Engineer: The target is UPF0102 protein AMK73_00335.

Target sequence: MGRRGEREAADHLKRLGYTILERNYRIRQGEIDLVAFRDGVLAFVEVRAQTEPAMVDALYTITRRKQRRIIKAAQTYVALNAVERGEVELRFDVVAVLFNDRGQRRDIRHIEGAFQETPKGFT

Starting minibinder: MSFEAAVRRMPPEVRRAFLIFLELFERTGSQSEAIRRLRARLSRRGGRRRREALLRAVRRHFMRMFIRFGRDGEPSDLSEAIRILRRVVRE

A model of the two together, with the target as the first chain:
Amino acid sequence: MGRRGEREAADHLKRLGYTILERNYRIRQGEIDLVAFRDGVLAFVEVRAQTEPAMVDALYTITRRKQRRIIKAAQTYVALNAVERGEVELRFDVVAVLFNDRGQRRDIRHIEGAFQETPKGFT
Amino acid sequence: MSFEAAVRRMPPEVRRAFLIFLELFERTGSQSEAIRRLRARLSRRGGRRRREALLRAVRRHFMRMFIRFGRDGEPSDLSEAIRILRRVVRE
């Protein structure tokens, strides 16, 4: 499944200086693959993984319904952990991991701010 | 205020729980799993309300620790945070 993709994404983020705070964060209304922190940014990360050949554009596109699920889970995380929004930036990212047919990671791409939190998502 | 100063201001019970939490987090790589294991270690009979308040305090301190990482570099990493907590808890 995507467990190898999630591990590769987590390792990539760690090499970039992020600390991984959560993996597979789930609530009834949504889920987040990784929650990561670096330099005042709390990143809620969706991981996409495929084996070559891949449709690159499809790896980065997050449906509106999926975005809402991630946003709801992020809202819960923020409330539960008393995150002070004035001291951190919340960001919604995609990490796309591409494997070859031998299961080796061939590429990894990090899209910062792939989508935005909306006011209606936080009423 | 420095991370060590913040640790010294924690109530002793909170400081001990936070140390246990960080050690669990280091082993598991998951905030949720560390909380689950910490909750299991805390007494159920005399303190459900107290246990949940303690867990809320631990979550709050954990998040604030990362805000400091990004600003000042102290603690520089999780291992340093644990070393500081172990030292203060021993005192």

Analyst: All structures and changes in binding here are computed predictions, not measurements.

Engineer: What happens to the binder with arginine in place of Ser32 and leucine in place of Met63?

Analyst: Predicted binding is far weaker. Ser32 hydrogen-bonds to the target's Glu22 through both backbone and side chain, while Met63 rests against target Tyr77, Asn81 and Val83. The mutant cannot be placed reliably on the target, and neither substitution can be singled out.

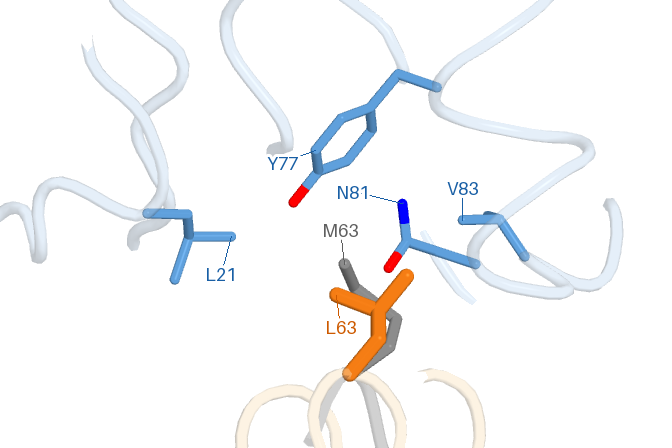
Leucine (orange) in place of Met63 (gray), with target Leu21, Tyr77, Asn81 and Val83 in blue. The close-ups each come from a single predicted structure, whose polar contacts are dashed; the text counts only contacts that most of the models share.

Engineer: And asparagine in place of Ser32, with isoleucine in place of Phe62?

Analyst: This mutant is much less likely to bind, by the model. It alters both the serine that bonds to target Glu22 and the ring that covers target Leu21. No dependable complex emerges to show which matters more.

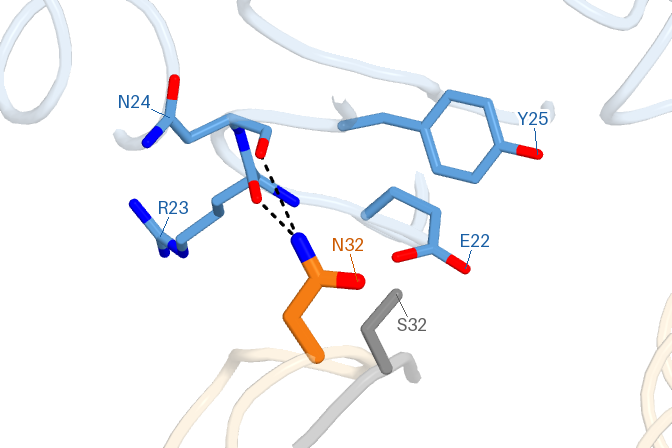
Asparagine in place of Ser32, with target Glu22, Arg23, Asn24 and Tyr25.

Engineer: What about lysine in place of Phe62, alone?

Analyst: It is predicted to be very harmful. Again the binder finds no convincing position. Phe62 normally lies against target Leu21, and a charged, flexible side chain is probably a poor partner for that nonpolar strand residue.

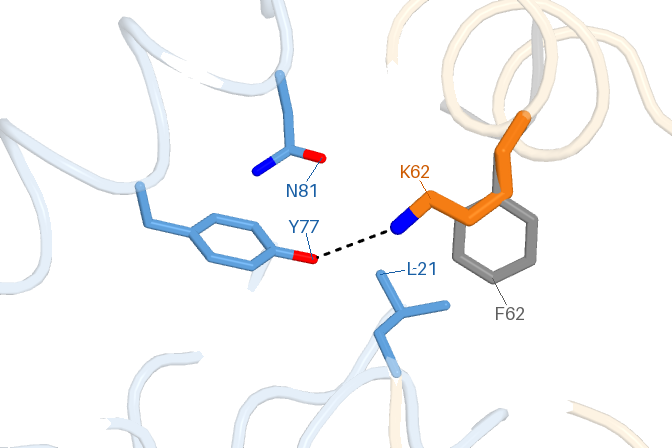
Lysine in place of Phe62, with target Leu21, Tyr77 and Asn81.

Engineer: How does threonine in place of Leu78 fare?

Analyst: The modelled interface improves, and this mutant becomes the incumbent, the design that further substitutions build on. Position 78, in the binder's fifth helix, has no lasting contact with the target before or after. Binder Ile67 gains contact with target Phe37, so the effect may be indirect, but the cause is unclear.

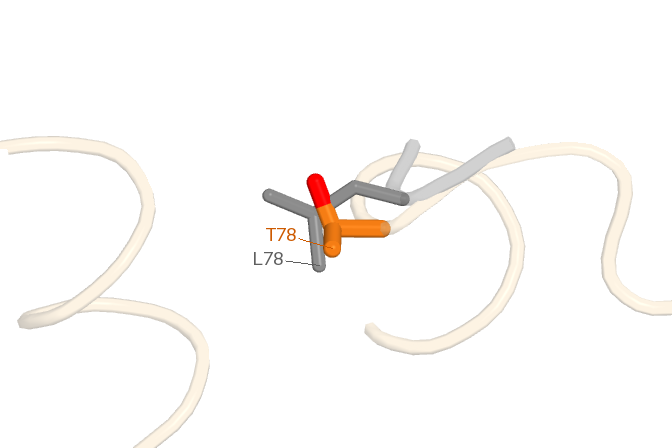
Threonine in place of Leu78, with no target residue near enough to draw.

Engineer: What does leucine in place of Gln31 do?

Analyst: Predicted binding becomes much weaker. Gln31, in the third helix, pairs its backbone with that of target Leu21, leans on Glu22 and Tyr77, and hydrogen-bonds to Tyr77 and Asn81. Leucine keeps the backbone bond and touches Asn81, but has no amide for the side-chain bonds, which likely explains the loss. Binder Met63 also parts from Tyr77.

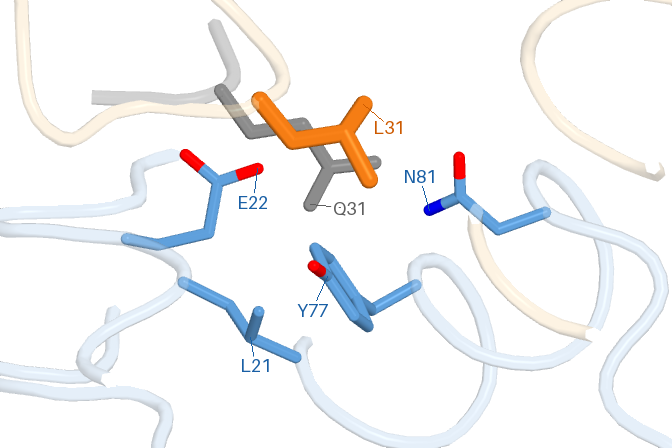
Leucine in place of Gln31, with target Leu21, Glu22, Tyr77 and Asn81.

Engineer: Suppose we have isoleucine in place of Phe62 and glutamine in place of Ile67?

Analyst: The modelled interface deteriorates sharply. Both sit in the fourth helix, where the smaller Ile62 no longer holds target Leu21. Gln67 keeps contact with target Phe37 and bonds to the backbone of Glu87, but gives up Val88. Lost nonpolar packing at either position could be responsible.

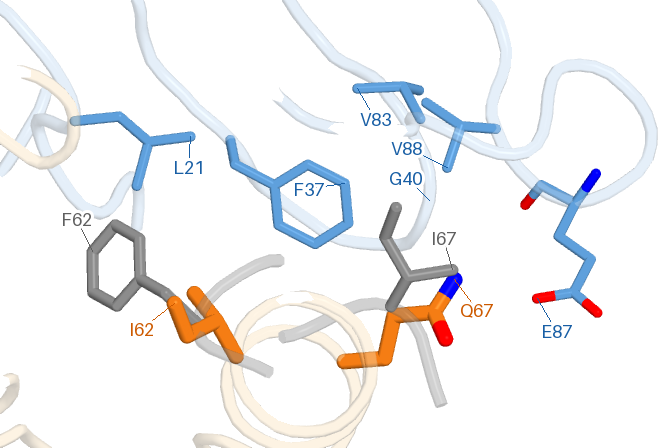
Glutamine in place of Ile67 and isoleucine in place of Phe62, with target Leu21, Phe37, Glu87 and Val88.

Engineer: And glutamine in place of Arg60, with leucine in place of Phe62?

Analyst: By the model, that mutant is far less likely to bind. Position 60 touches target Ala82 either way, but Leu62 loses target Leu21, and binder Arg59, Met63 and Ile67 shed contacts too. Neither leucine nor isoleucine appears alone at 62, yet both suggest that being hydrophobic is insufficient without the ring's reach.

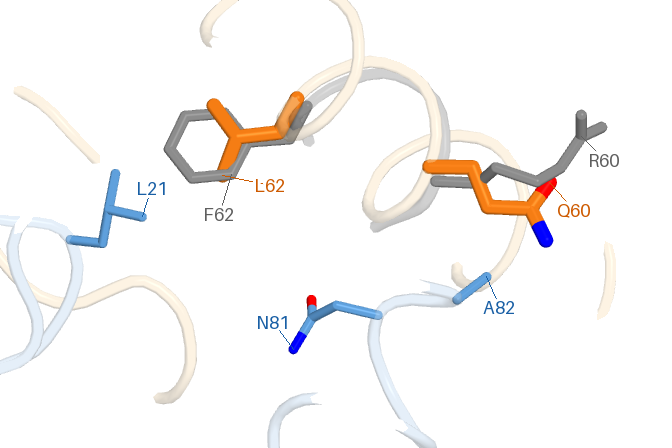
Glutamine in place of Arg60 and leucine in place of Phe62, with target Leu21, Asn81 and Ala82.

Engineer: What comes of glutamine in place of Arg59?

Analyst: Predicted binding is weaker. Arg59 extends from the fourth helix to lie against Leu80 and Asn81 on a target helix. The shorter glutamine only grazes them, so arginine's length seems useful for packing.

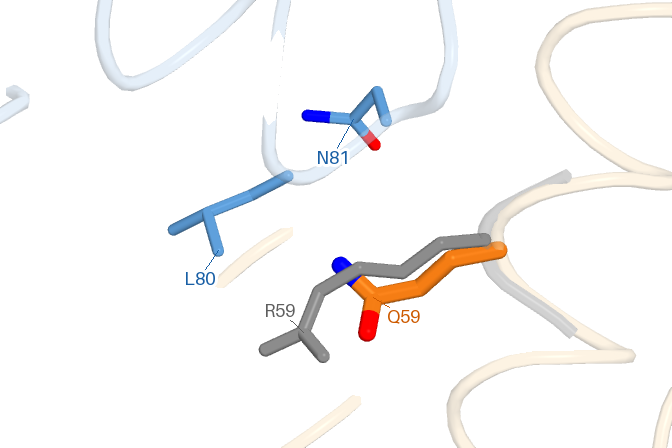
Glutamine in place of Arg59, with target Leu80 and Asn81.

Engineer: How about alanine in place of His61 and leucine in place of Phe66?

Analyst: The pair is predicted to be helpful, and both join Thr78 in the incumbent. Position 61 has no steady target contact either way, and Leu66 covers target Thr19, Leu21 and Phe37 as phenylalanine does. Binder Phe25 gains Thr19, while binder Arg59 and Met63 lose target Asn81, and Ile67 loses target Phe37. These shifts don't clearly explain the gain, and neither substitution can take sole credit.

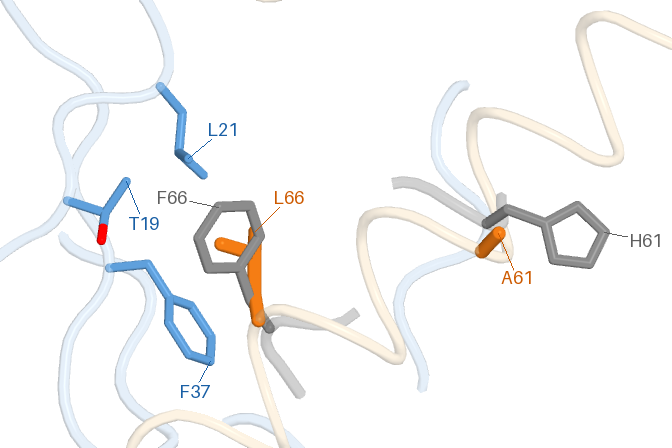
Leucine in place of Phe66 and alanine in place of His61, with target Thr19, Leu21 and Phe37.

Engineer: On this incumbent, what does leucine in place of Gln31 give?

Analyst: Far weaker predicted binding again. The backbone bonds to target Leu21 and now Glu22, but the hydrogen bonds to target Tyr77 and Asn81 vanish. Seeing this in two backgrounds strengthens the case that those polar contacts matter.

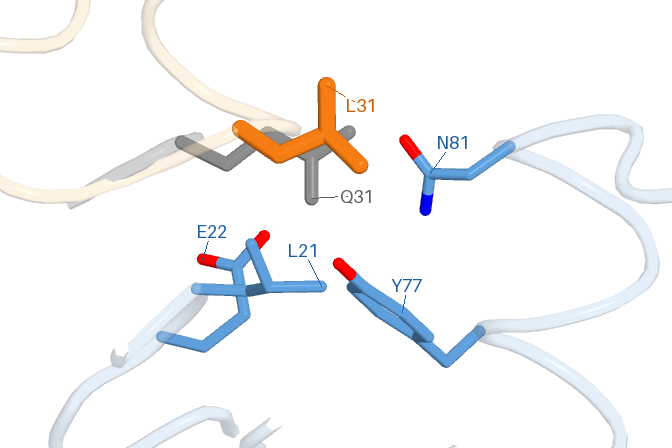
Leucine in place of Gln31, with target Leu21, Glu22, Tyr77 and Asn81.

Engineer: What if leucine in place of Gln31 comes with asparagine in place of Asp77?

Analyst: The modelled interface deteriorates, though less severely. Leu31 still lacks the bonds to target Tyr77 and Asn81. The binder's own position 77, in a loop, makes no stable target contact with either side chain, so any cushioning from asparagine is presumably indirect.

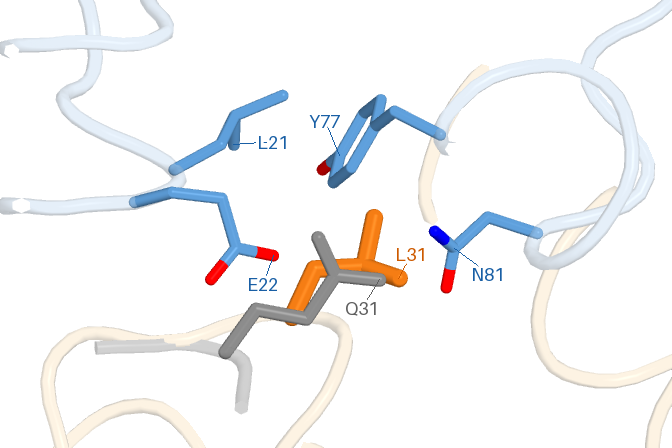
Leucine in place of Gln31, with target Leu21, Glu22, Tyr77 and Asn81.

Engineer: And tryptophan in place of Met63?

Analyst: It is predicted to be harmful. The incumbent's Met63 rests on target Val83. Tryptophan also reaches target Leu21, Phe37, Leu42 and Val88 and bonds to the Asn81 backbone. However, binder Gln31 loses its packing against target Glu22 and Tyr77, and Arg59 leaves target Leu80. The bulky ring may win its contacts by displacing its neighbours.

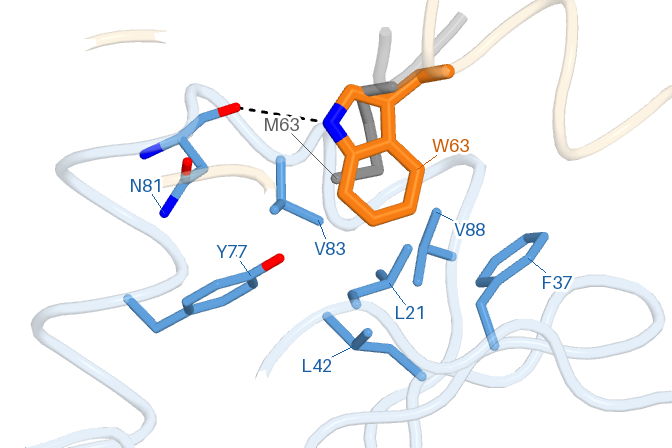
Tryptophan in place of Met63, with target Leu21, Phe37, Leu42, Asn81, Val83 and Val88.

Engineer: What follows from isoleucine in place of Pro75?

Analyst: Predicted binding is about the same, so the incumbent stays. Neither side chain engages the target from this binder loop, which fits the lack of effect.

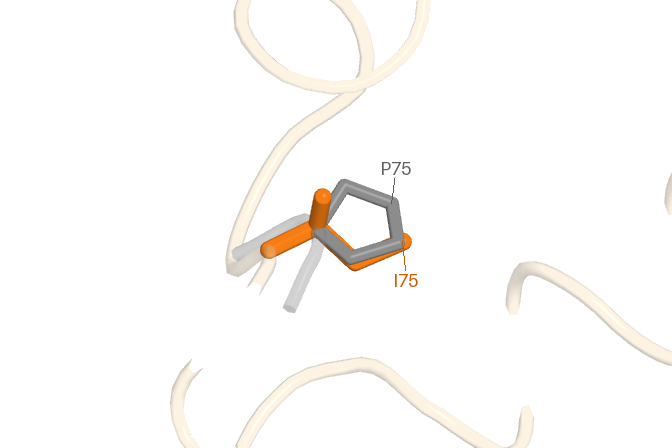
Isoleucine in place of Pro75, with no target residue near enough to draw.

Engineer: How do lysine in place of Gly29 and glutamate in place of Gly70 fare?

Analyst: The modelled interface deteriorates badly. Loop position 29 only brushes the target either way. Gly70, in the fourth helix, skims target Asp39, whereas glutamate presses against Phe37, Arg38 and Asp39 and bonds to the Asp39 backbone. That brings two negative charges together, a plausible penalty, though the lysine may contribute.

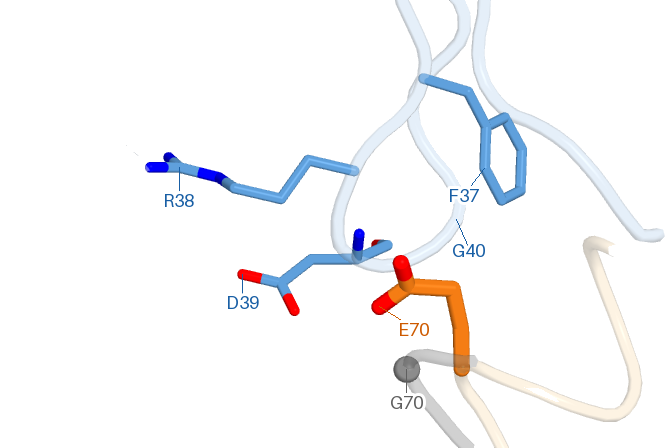
Glutamate in place of Gly70, with target Phe37, Arg38, Asp39 and Gly40.

Engineer: And aspartate in place of Gly70, by itself?

Analyst: The mutant is less likely to bind, by the model. Aspartate gains hydrogen bonds to the backbones of target Asp39 and Gly40, but its charge sits close to that of Asp39. As in the glutamate mutant, binder Leu66 loses target Thr19. Repulsion or crowding probably outweighs the new bonds.

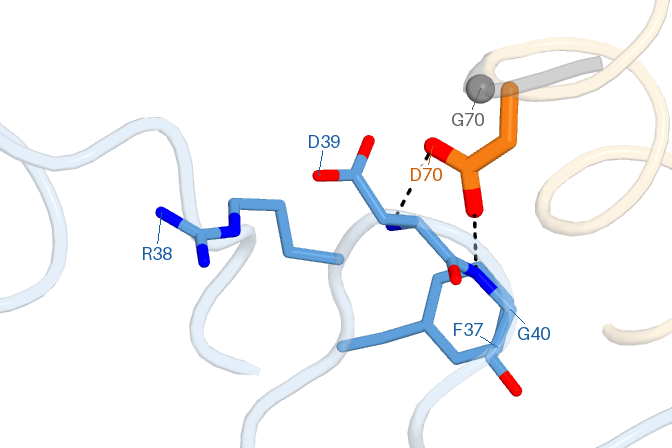
Aspartate in place of Gly70, with target Phe37, Arg38, Asp39 and Gly40.

Engineer: What about arginine in place of Ser76?

Analyst: It is predicted to be harmless, but brings no clear gain and is not kept. This binder loop position has no persistent target contact as serine or arginine.

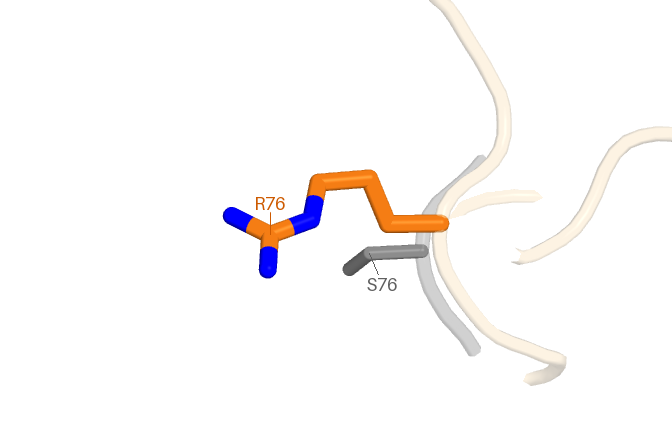
Arginine in place of Ser76, with no target residue near enough to draw.

Engineer: What is the effect of glutamine in place of Met63?

Analyst: Predicted binding is much weaker. Packing against target Val83 gives way to glancing contact with the stretch from Asn81 to Glu84. Binder Gln31 and Arg59 lose the same packing as with tryptophan. Glutamine is close to methionine in size, so its polarity is the likely problem.

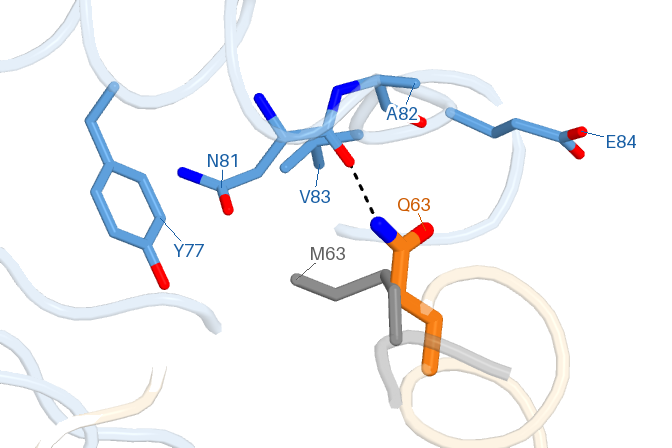
Glutamine in place of Met63, with target Tyr77, Asn81, Ala82, Val83 and Glu84.

Engineer: And proline in place of Gly29, with phenylalanine in place of Arg59?

Analyst: Together they are predicted to be very harmful. Phe59 lies on target Asn81 and Val83 instead of Leu80, and binder Met63 shifts from Val83 to target Phe37. Pro29, like glycine, hardly meets the target, but might strain its loop. The two effects can't be separated.

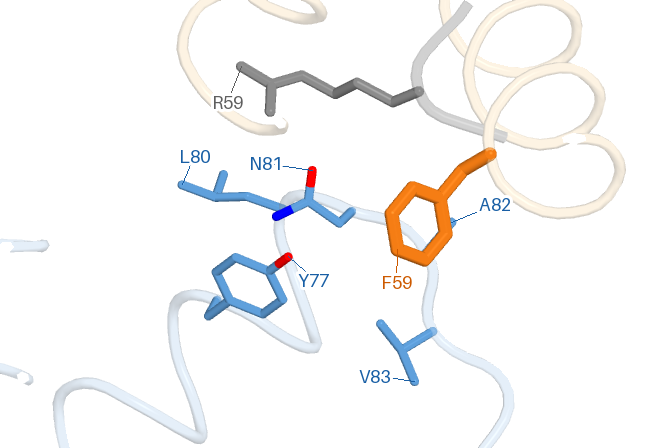
Phenylalanine in place of Arg59, with target Leu80, Asn81 and Val83.

Engineer: How about serine in place of Gln31 and glutamate in place of Ile67?

Analyst: Predicted binding is weaker. Ser31 keeps the backbone bond to target Leu21 and hydrogen-bonds to Glu22 and Tyr77, but misses Asn81. Glu67 touches target Phe37 instead of Glu87 and Val88. Either the shorter reach at 31 or the lost nonpolar packing at 67 could account for it.

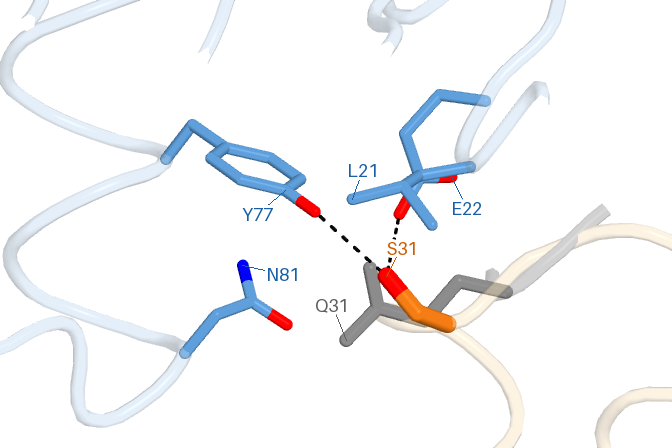
Serine in place of Gln31, with target Leu21, Glu22, Tyr77 and Asn81.

Engineer: Which design comes out best overall?

Analyst: The incumbent with alanine in place of His61, leucine in place of Phe66 and threonine in place of Leu78. Its predicted binding is stronger than the starting design's, and its interface is modelled with confidence.

Final sequence: MSFEAAVRRMPPEVRRAFLIFLELFERTGSQSEAIRRLRARLSRRGGRRRREALLRAVRRAFMRMLIRFGRDGEPSDTSEAIRILRRVVRE

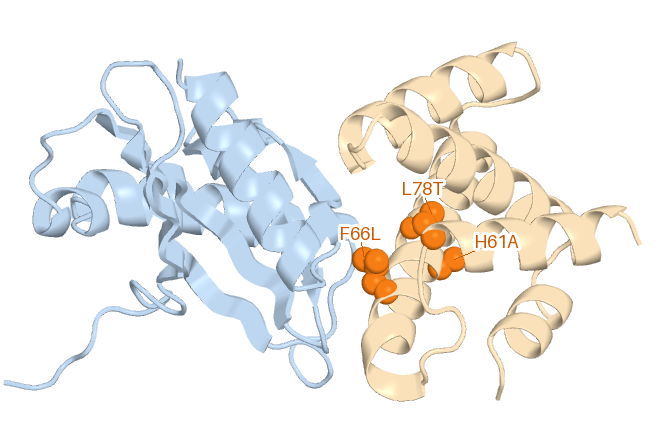
The final complex, with the target pale blue, the binder pale orange and the side chains that differ from the start as orange spheres.

Engineer: What does this target want from a binder?

Analyst: The predictions favor a polar anchor beside a nonpolar patch. The anchor is binder Gln31, pairing with the target's Leu21 backbone and bonding to Tyr77 and Asn81, flanked by binder Ser30 and Ser32, which bond to target Glu22.

For the patch, they favor phenylalanine at 62 over target Leu21, and flexible, nonpolar methionine at 63 against target Val83. Binder Phe25 and Leu66 cover target Thr19 and Leu21, with Leu66 also reaching Phe37. Isoleucine at 67 meets target Glu87 and Val88, and a long arginine at 59 reaches target Leu80.

They disfavor leucine at 31, lysine and probably smaller aliphatic residues at 62, bulky or polar residues at 63, a shorter side chain at 59, and negative charge at 70 beside target Asp39. Extra contacts at one position tend not to improve predicted binding when neighbouring residues lose theirs.